# Designing a nanobody against an EfeO-type cupredoxin-like protein

The target is an EfeO-type cupredoxin-like domain-containing protein from Methylocystis echinoides.

Target sequence: MCDPAAASTTVVIEKFAFSPAEISAPVGARILFLNRDQAPHAVVGENVNGEVFHSQEHIEEDGTYSVELTTPGEIEFHCGVHSAMKGRITVSK

Starting nanobody, numbered sequentially along the chain: EVQLVESGGGVVQPGGSLRLSCVASRITISTKFMAWYRQTPGNQRDWLATINDGGITQYADSVKGRFTVSRDNAKNTVYLQMNSLRPEDTALYYCRDLLDSYWGQGTLVTVSS

The predicted pose of the binder on its target:
């Protein structure tokens, strides 16, 4: 079936931005962050109940961090080093 | 030890097509996010495309519409179909396991008249 599922499960970090910055994915999906910047980045995600994921302190150039989505709802995420970098994951049942 | 081995590189004219293969050994790719990169001398590796464990793909803008990544889990292989090749696509092409950060040794693609 060609139903829209999560259209992208890789979030590229480049030029101090997340791409895509807005993601829809079902429970059980894996989101992978890939840093293409020379500067290190971190990724921190929070829902209404608090922090749900936190990457290593420095995702270095070409480094990755991945997380499996386990709880439906909205997750706001940002770079732990560059807090103006933001994104959102909508996790569906 | 884990090995990713790329093949299918060669010399092709502008506008031509090539299909690259990446065969994995001692690692099962069905649960992995696999990616293709390329590198020109003096530059860092550029990400081109990713295919996740469920077959969902994503592409860099520079290759979107021209390159297609796919996988054949039964053959433990990832492919990169490259169409409408341009001289600026000349590079060493690498396969990568994004979850475990294994790299292949690369296959050379030269686009030249």
């Amino acid at each position: 079936m060609c139903d829209p599922a999560a259209a992208s499960t890789t979030v590229v970090i480049e030029k101090f931005a997340f791409s895509p910055a807005e993601i829809s994915a079902p429970v059980g999906a894996r989101i992978l962050f890939l840093n293409r910047d020379q500067a290190p980045h971190a990724v921190v995600g929070e829902n209404v109940n608090g922090e749900v994921f936190h990457s290593q302190e420095h995702i270095e150039e070409d480094g990755t961090y991945s997380v499996e989505l386990t709880t439906p709802g909205e997750i706001e995420f940002h770079c732990g080093v560059h807090s103006a970098m933001k994104g959102r994951i909508t996790v569906s049942k | 030890e884990v090995q990713l081995v790329e093949s299918g590189g060669g010399v092709v004219q502008p506008g031509g097509s090539l299909r690259l293969s990446c065969v994995a050994s001692r690692i099962t790719i069905s649960t992995k996010f696999m990616a293709w990169y390329r590198q020109t001398p003096g530059n860092q590796r550029d990400w081109l495309a990713t295919i996740n464990d469920g077959g969902i793909t994503q592409y860099a803008d520079s290759v979107k519409g021209r390159f297609t990544v796919s996988r054949d889990n039964a053959k433990n292989t990832v492919y990169l179909q490259m169409n409408s090749l341009r001289p600026e696509d000349t590079a060493l092409y690498y396969c990568r396991d994004l979850l475990d950060s294994y790299w292949g040794q690369g296959t050379l693609v030269t686009v030249s008249s």

All structures and binding outcomes here are computed predictions, and none has been checked by experiment.

## Round 1

Is it true that swapping F33W, T50N and R96K into the starting nanobody, our first parent, would impair predicted recognition of the target?

Prediction: True, recognition would be impaired.

In the parent, CDR1's Phe33 rests against the target's Thr9, Arg30 and Leu32. CDR2's Thr50 grazes target Thr10, and CDR3's Arg96 hydrogen-bonds to the backbone of target Asp62. The variant has no reliable placement, and with three swaps we cannot single out a cause.

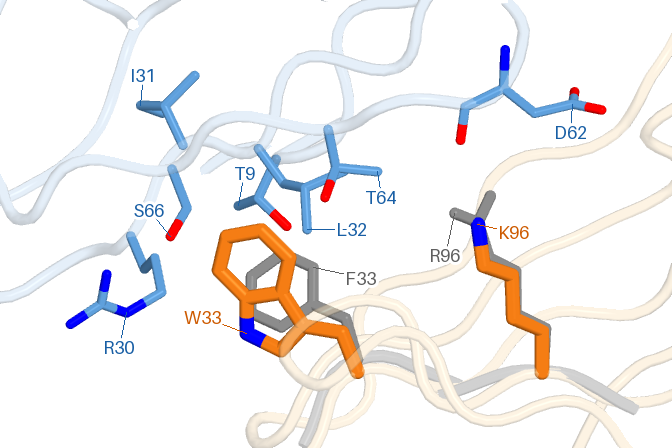
F33W and R96K overlaid on the parent's pose near target Thr9, Arg30, Leu32 and Asp62, with old side chains gray, new ones orange and target residues blue. In every panel, a dashed line is a polar contact in that particular model; the text follows the consensus of the predictions, so the two can differ.

## Round 2

Will F33I alone let the binder engage the target more strongly in the model?

Prediction: No, less strongly.

No dependable pose emerges. Isoleucine is hydrophobic but smaller and branched, so the surface formed by target Thr9, Arg30 and Leu32 probably suits the flat ring of Phe33 better.

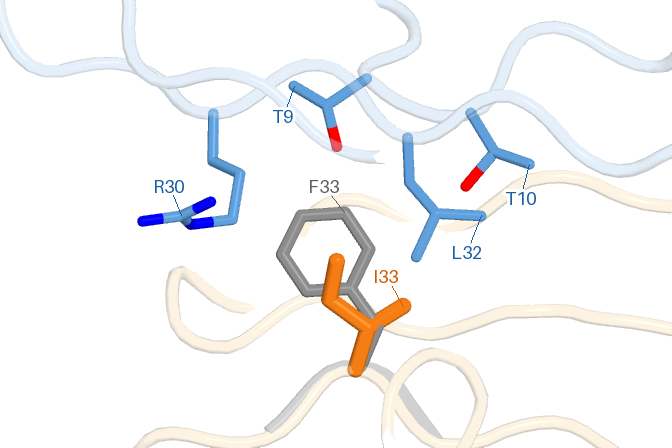
F33I overlaid on the parent's pose near target Thr9, Arg30 and Leu32.

## Round 3

Does R96D raise, lower or preserve predicted binding?

Prediction: It lowers it.

The model cannot settle on a complex. Aspartate is short and lacks arginine's hydrogen-bond donors, so it probably cannot replace the bond to target Asp62's backbone. It also brings negative charge toward that acidic residue.

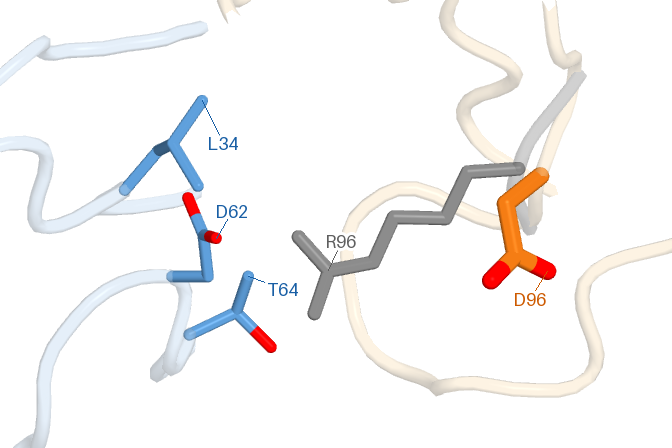
R96D overlaid on the parent's pose near target Leu34, Asp62 and Thr64.

## Round 4

Is F33L with L99A expected to gain affinity?

Prediction: No, the pair reduces affinity.

Phe33 and CDR3's Leu99 both lean on target Arg30 and Leu32. Shrinking both plausibly leaves this shared patch poorly covered, and the variant cannot be placed with confidence.

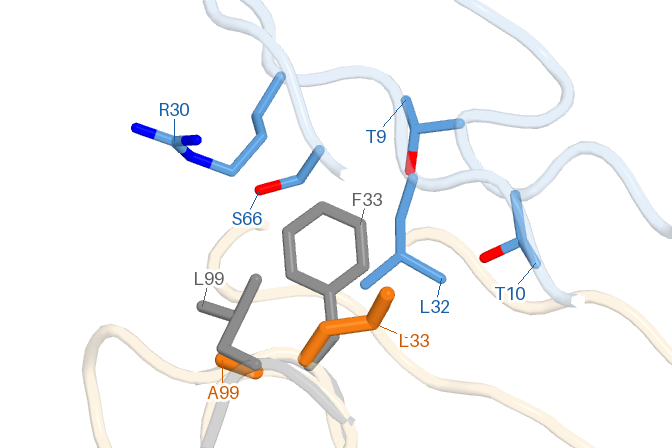
F33L and L99A overlaid on the parent's pose near target Thr9, Arg30 and Leu32.

## Round 5

For predicted binding, is R96G an upgrade or a downgrade?

Prediction: A downgrade.

Glycine removes the side chain without adding negative charge, yet the pose again becomes uncertain. Repulsion is therefore unlikely to be the whole story in round 3. Arginine itself, with its bond to target Asp62, seems to matter.

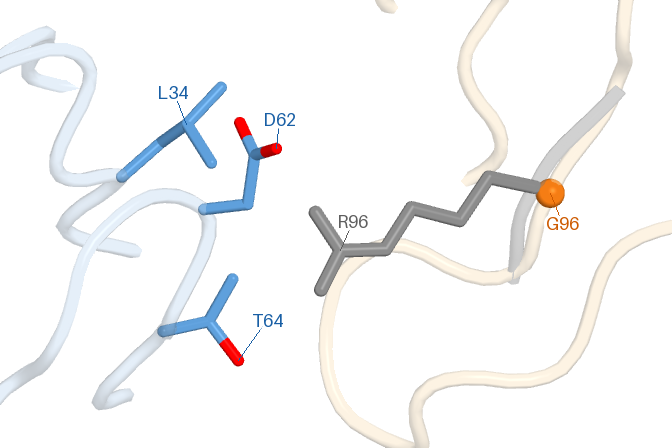
R96G overlaid on the parent's pose near target Leu34, Asp62 and Thr64.

## Round 6

Are I56G and Q58M tolerated together without loss of predicted affinity?

Prediction: No, affinity is lost.

In CDR2, Ile56 only brushes target Ala6, Ala7 and Ser8. Gln58 does more, hydrogen-bonding to target Ser8 and the backbone of Thr10 while packing against Thr10. Methionine is poorly suited to such bonds, which may explain why no firm pose appears, though neither swap is isolated.

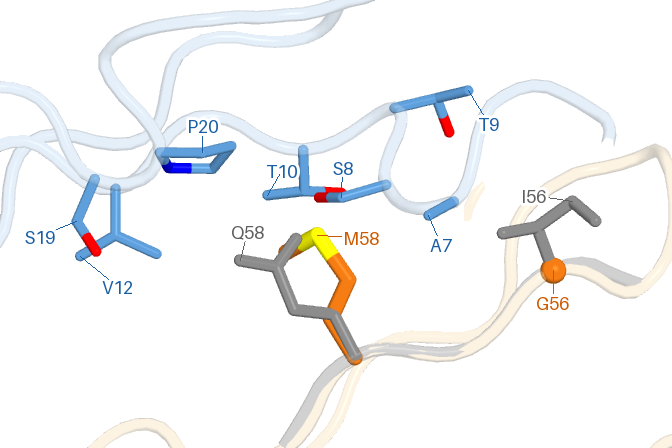
Q58M and I56G overlaid on the parent's pose near target Ala7, Ser8 and Thr10.

## Round 7

Is it true that N52H, T57I and R96N would impair predicted recognition?

Prediction: True, recognition would suffer.

In CDR2, Asn52 hydrogen-bonds to target Thr9, while Thr57 makes no lasting contact. The variant lacks a trustworthy pose. Losing Arg96 could be enough to account for that, so we learn little about the other two swaps.

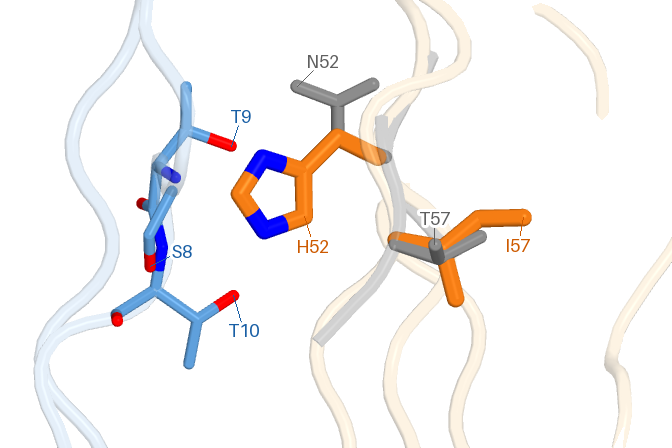
N52H and T57I overlaid on the parent's pose near target Ser8, Thr9 and Thr10.

## Round 8

Will T50K, T57V and R96K strengthen the modelled engagement?

Prediction: No, they weaken it.

Again no convincing complex forms. A long lysine at 50 may crowd target Thr10. Lysine at 96 keeps the positive charge but lacks arginine's broad hydrogen-bonding group, and either change could contribute.

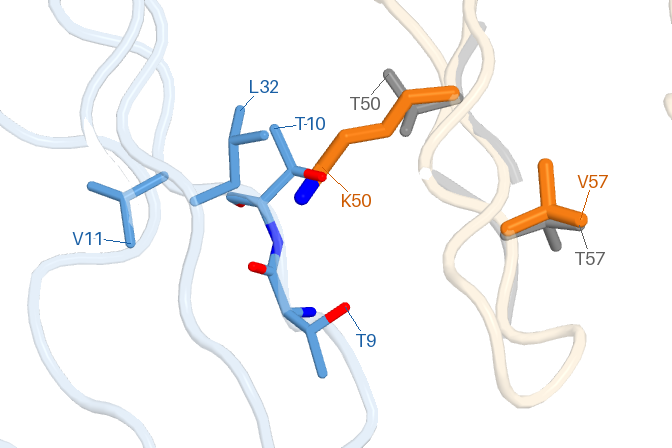
T50K and T57V overlaid on the parent's pose near target Thr9, Thr10 and Leu32.

## Round 9

Does L99E raise, lower or preserve predicted binding?

Prediction: It raises it.

Leu99 packed against target Arg30 and Leu32. Glutamate keeps the Leu32 contact and forms a salt bridge with Arg30. That arginine also gains a salt bridge from binder Asp53 and a hydrogen bond from the backbone of binder Thr31. These polar partners likely explain the improvement, and the variant becomes the parent.

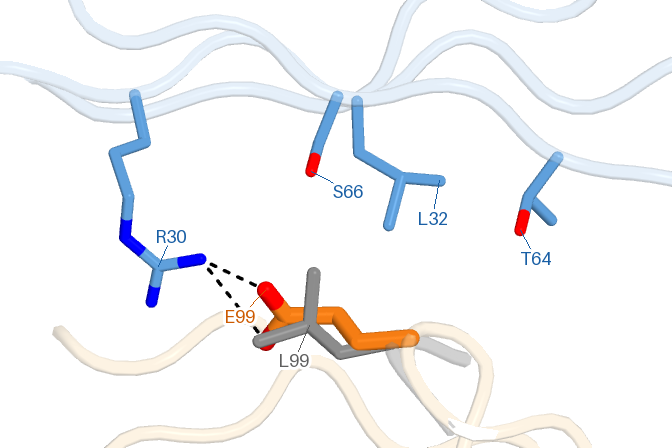
L99E beside target Arg30 and Leu32.

## Round 10

Do I29L, K32Q and E99I together bring a gain in predicted affinity?

Prediction: No, they reduce affinity.

CDR1 positions 29 and 32 have no stable target contact before or after. Ile99 still touches target Leu32 but gives up the salt bridge to Arg30, and binder Asn52 stops packing on target Ser8. These losses may account for the decline.

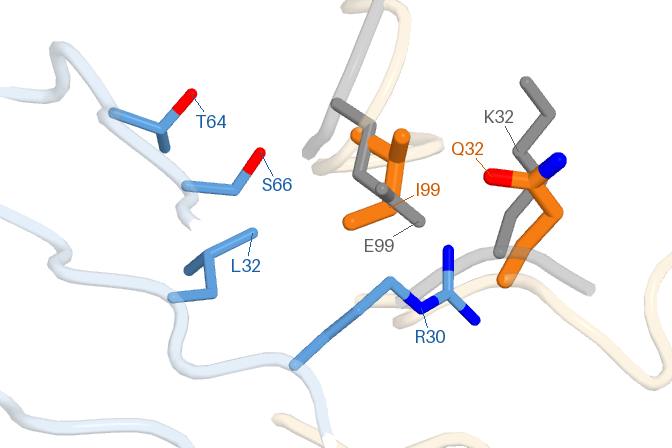
E99I and K32Q, with target Arg30 and Leu32.

## Round 11

For predicted binding, are I29L and E99I without K32Q an upgrade or a downgrade?

Prediction: A downgrade.

Leu29 makes no lasting contact, and Ile99 keeps only the packing on target Leu32. This time target Arg30 loses its bonds to binder Thr31 and Asp53 as well as to Glu99, apparently undoing the gains of round 9.

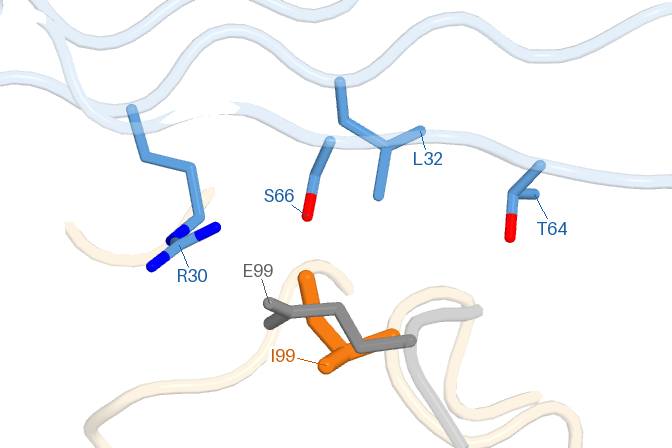
E99I beside target Arg30 and Leu32.

## Round 12

Is L98S tolerated without loss of predicted affinity?

Prediction: No, the loss is large.

CDR3's Leu98 packs against target Leu32 and Thr64, and its backbone hydrogen-bonds to Thr64. Serine could in principle keep that bond, yet no reliable pose remains. This points to leucine's hydrophobic bulk as the important feature.

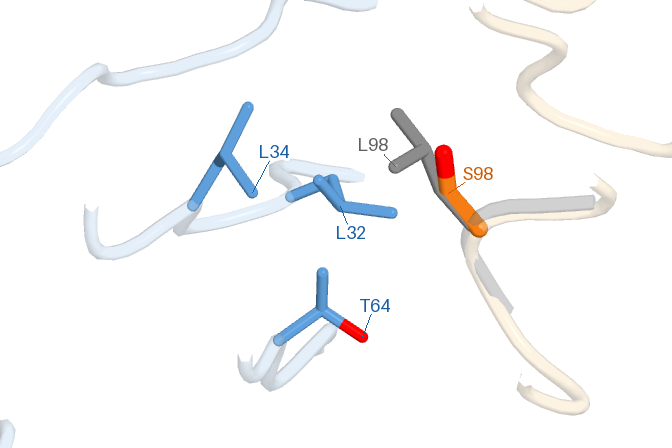
L98S overlaid on the parent's pose near target Leu32, Leu34 and Thr64.

## Round 13

Is it true that T28D would impair predicted recognition?

Prediction: Not true; recognition stays about the same.

This CDR1 position has no persistent target contact as either threonine or aspartate. Binder Thr50 stops packing against target Thr10, with little apparent cost. The swap is not kept, so the round 9 design remains the parent.

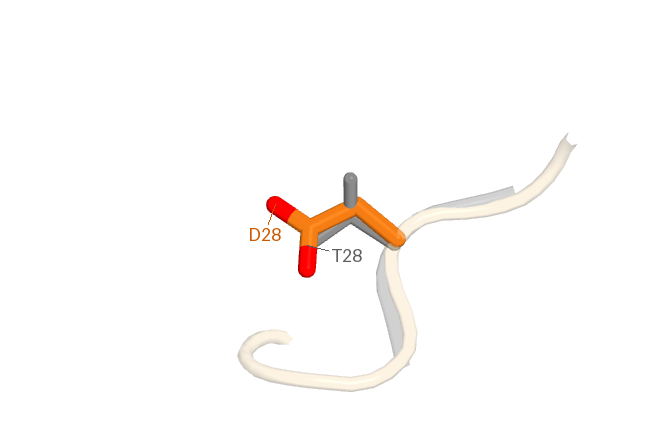
T28D, with no target residue near enough to draw.

## Round 14

Will K32Q, I56G and E99I let the binder engage the target more strongly in the model?

Prediction: Yes, far more strongly.

Gln32 makes no steady contact, Gly56 gives up packing on target Ala6, and Ile99 keeps target Leu32 but loses the salt bridge. Binder Phe33 also slips off target Thr9. The gains lie in CDR2, where Asn52 now packs on target Thr9 and hydrogen-bonds to Thr10, and Asp53 hydrogen-bonds to target Ser8.

Glycine may let this loop settle closer. However, I56G is never tried alone, and this variant differs from round 10 in keeping Ile29 too. All three swaps enter the new parent.

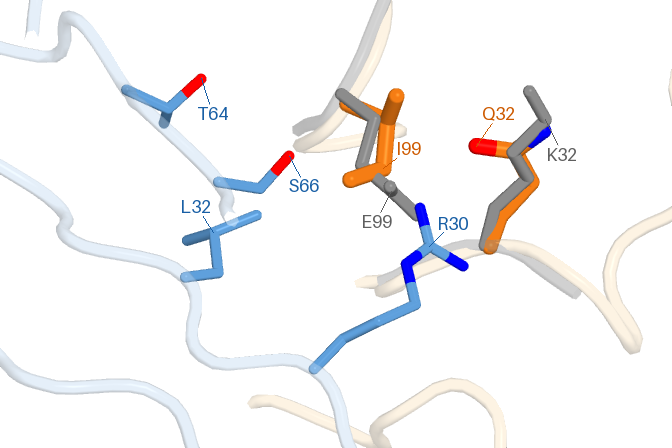
E99I and K32Q, with target Arg30 and Leu32.

## Round 15

Do T31R and N52T raise, lower or preserve predicted binding?

Prediction: They raise it.

Arg31 keeps the backbone hydrogen bond to target Arg30, though it puts two positive charges close together. Thr52 still packs on target Ser8 and Thr9 but lacks asparagine's bonds to Thr10 and the Ser8 backbone. Binder Gln58 leaves target Thr10 and bonds to the backbone of Ser19.

These contacts do not readily explain the gain. Both swaps are carried into the new parent.

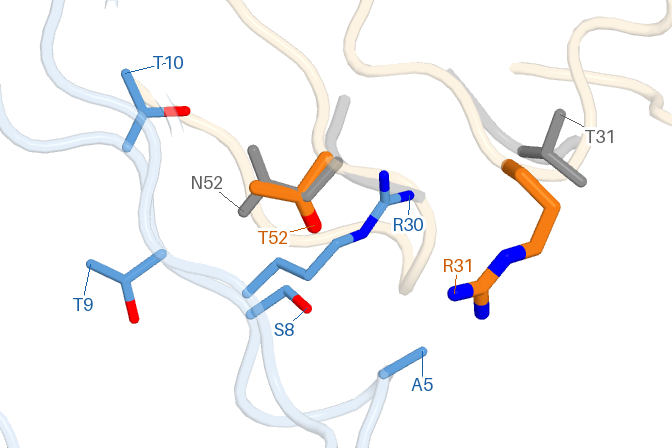
N52T and T31R near target Ser8, Thr9, Thr10 and Arg30.

## Round 16

Is the combination of F33Q, Q58L and L98Q expected to gain affinity?

Prediction: No, it reduces affinity sharply.

Polar glutamines replace Phe33 and Leu98, which both cover target Leu32, and leucine's side chain cannot make Gln58's bond to target Ser19. The pose becomes unreliable, consistent with rounds 2 and 12, though the three effects cannot be separated.

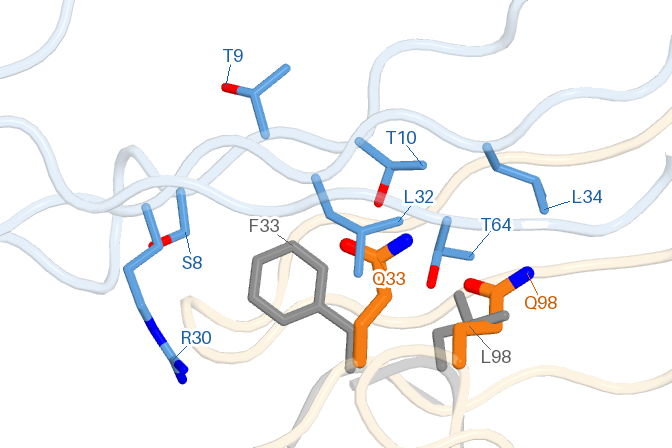
F33Q and L98Q overlaid on the parent's pose near target Ser8, Arg30, Leu32 and Thr64.

## What the predictions favor

The best design comes from round 15 and carries T31R, K32Q, N52T, I56G and L99I relative to the start. Its interface is confidently modelled, and its predicted binding is far better.

Final nanobody: EVQLVESGGGVVQPGGSLRLSCVASRITISRQFMAWYRQTPGNQRDWLATITDGGGTQYADSVKGRFTVSRDNAKNTVYLQMNSLRPEDTALYYCRDLIDSYWGQGTLVTVSS

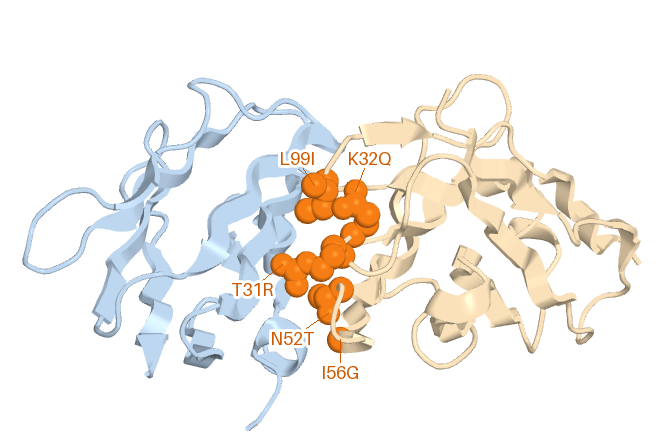
The final complex, with the target pale blue, the binder pale orange and side chains that differ from the start as orange spheres.

The predictions favor hydrophobic cover over target Leu32, with a phenylalanine ring at binder position 33 and leucine at 98. They also favor arginine at 96, bonded to the backbone of target Asp62. In the framework, Trp47 lies against target Val12, Leu34 and Arg36, Tyr37 meets target Asp62, and Asp46 pairs with target Arg36, though none of these is varied.

Target Arg30 appears to suit polar partners, here the binder's Asp53 and the backbone at 31. Position 99 can add a salt bridge with glutamate or simply pack with isoleucine, which comes out ahead only alongside K32Q and I56G. Along target Ser8 to Thr10, the best design uses small polar side chains at 50, 52 and 53, with Gln58 reaching target Ser19.

The predictions argue against replacing Phe33, Arg96 or Leu98, especially with smaller residues, and more tentatively against making position 58 hydrophobic.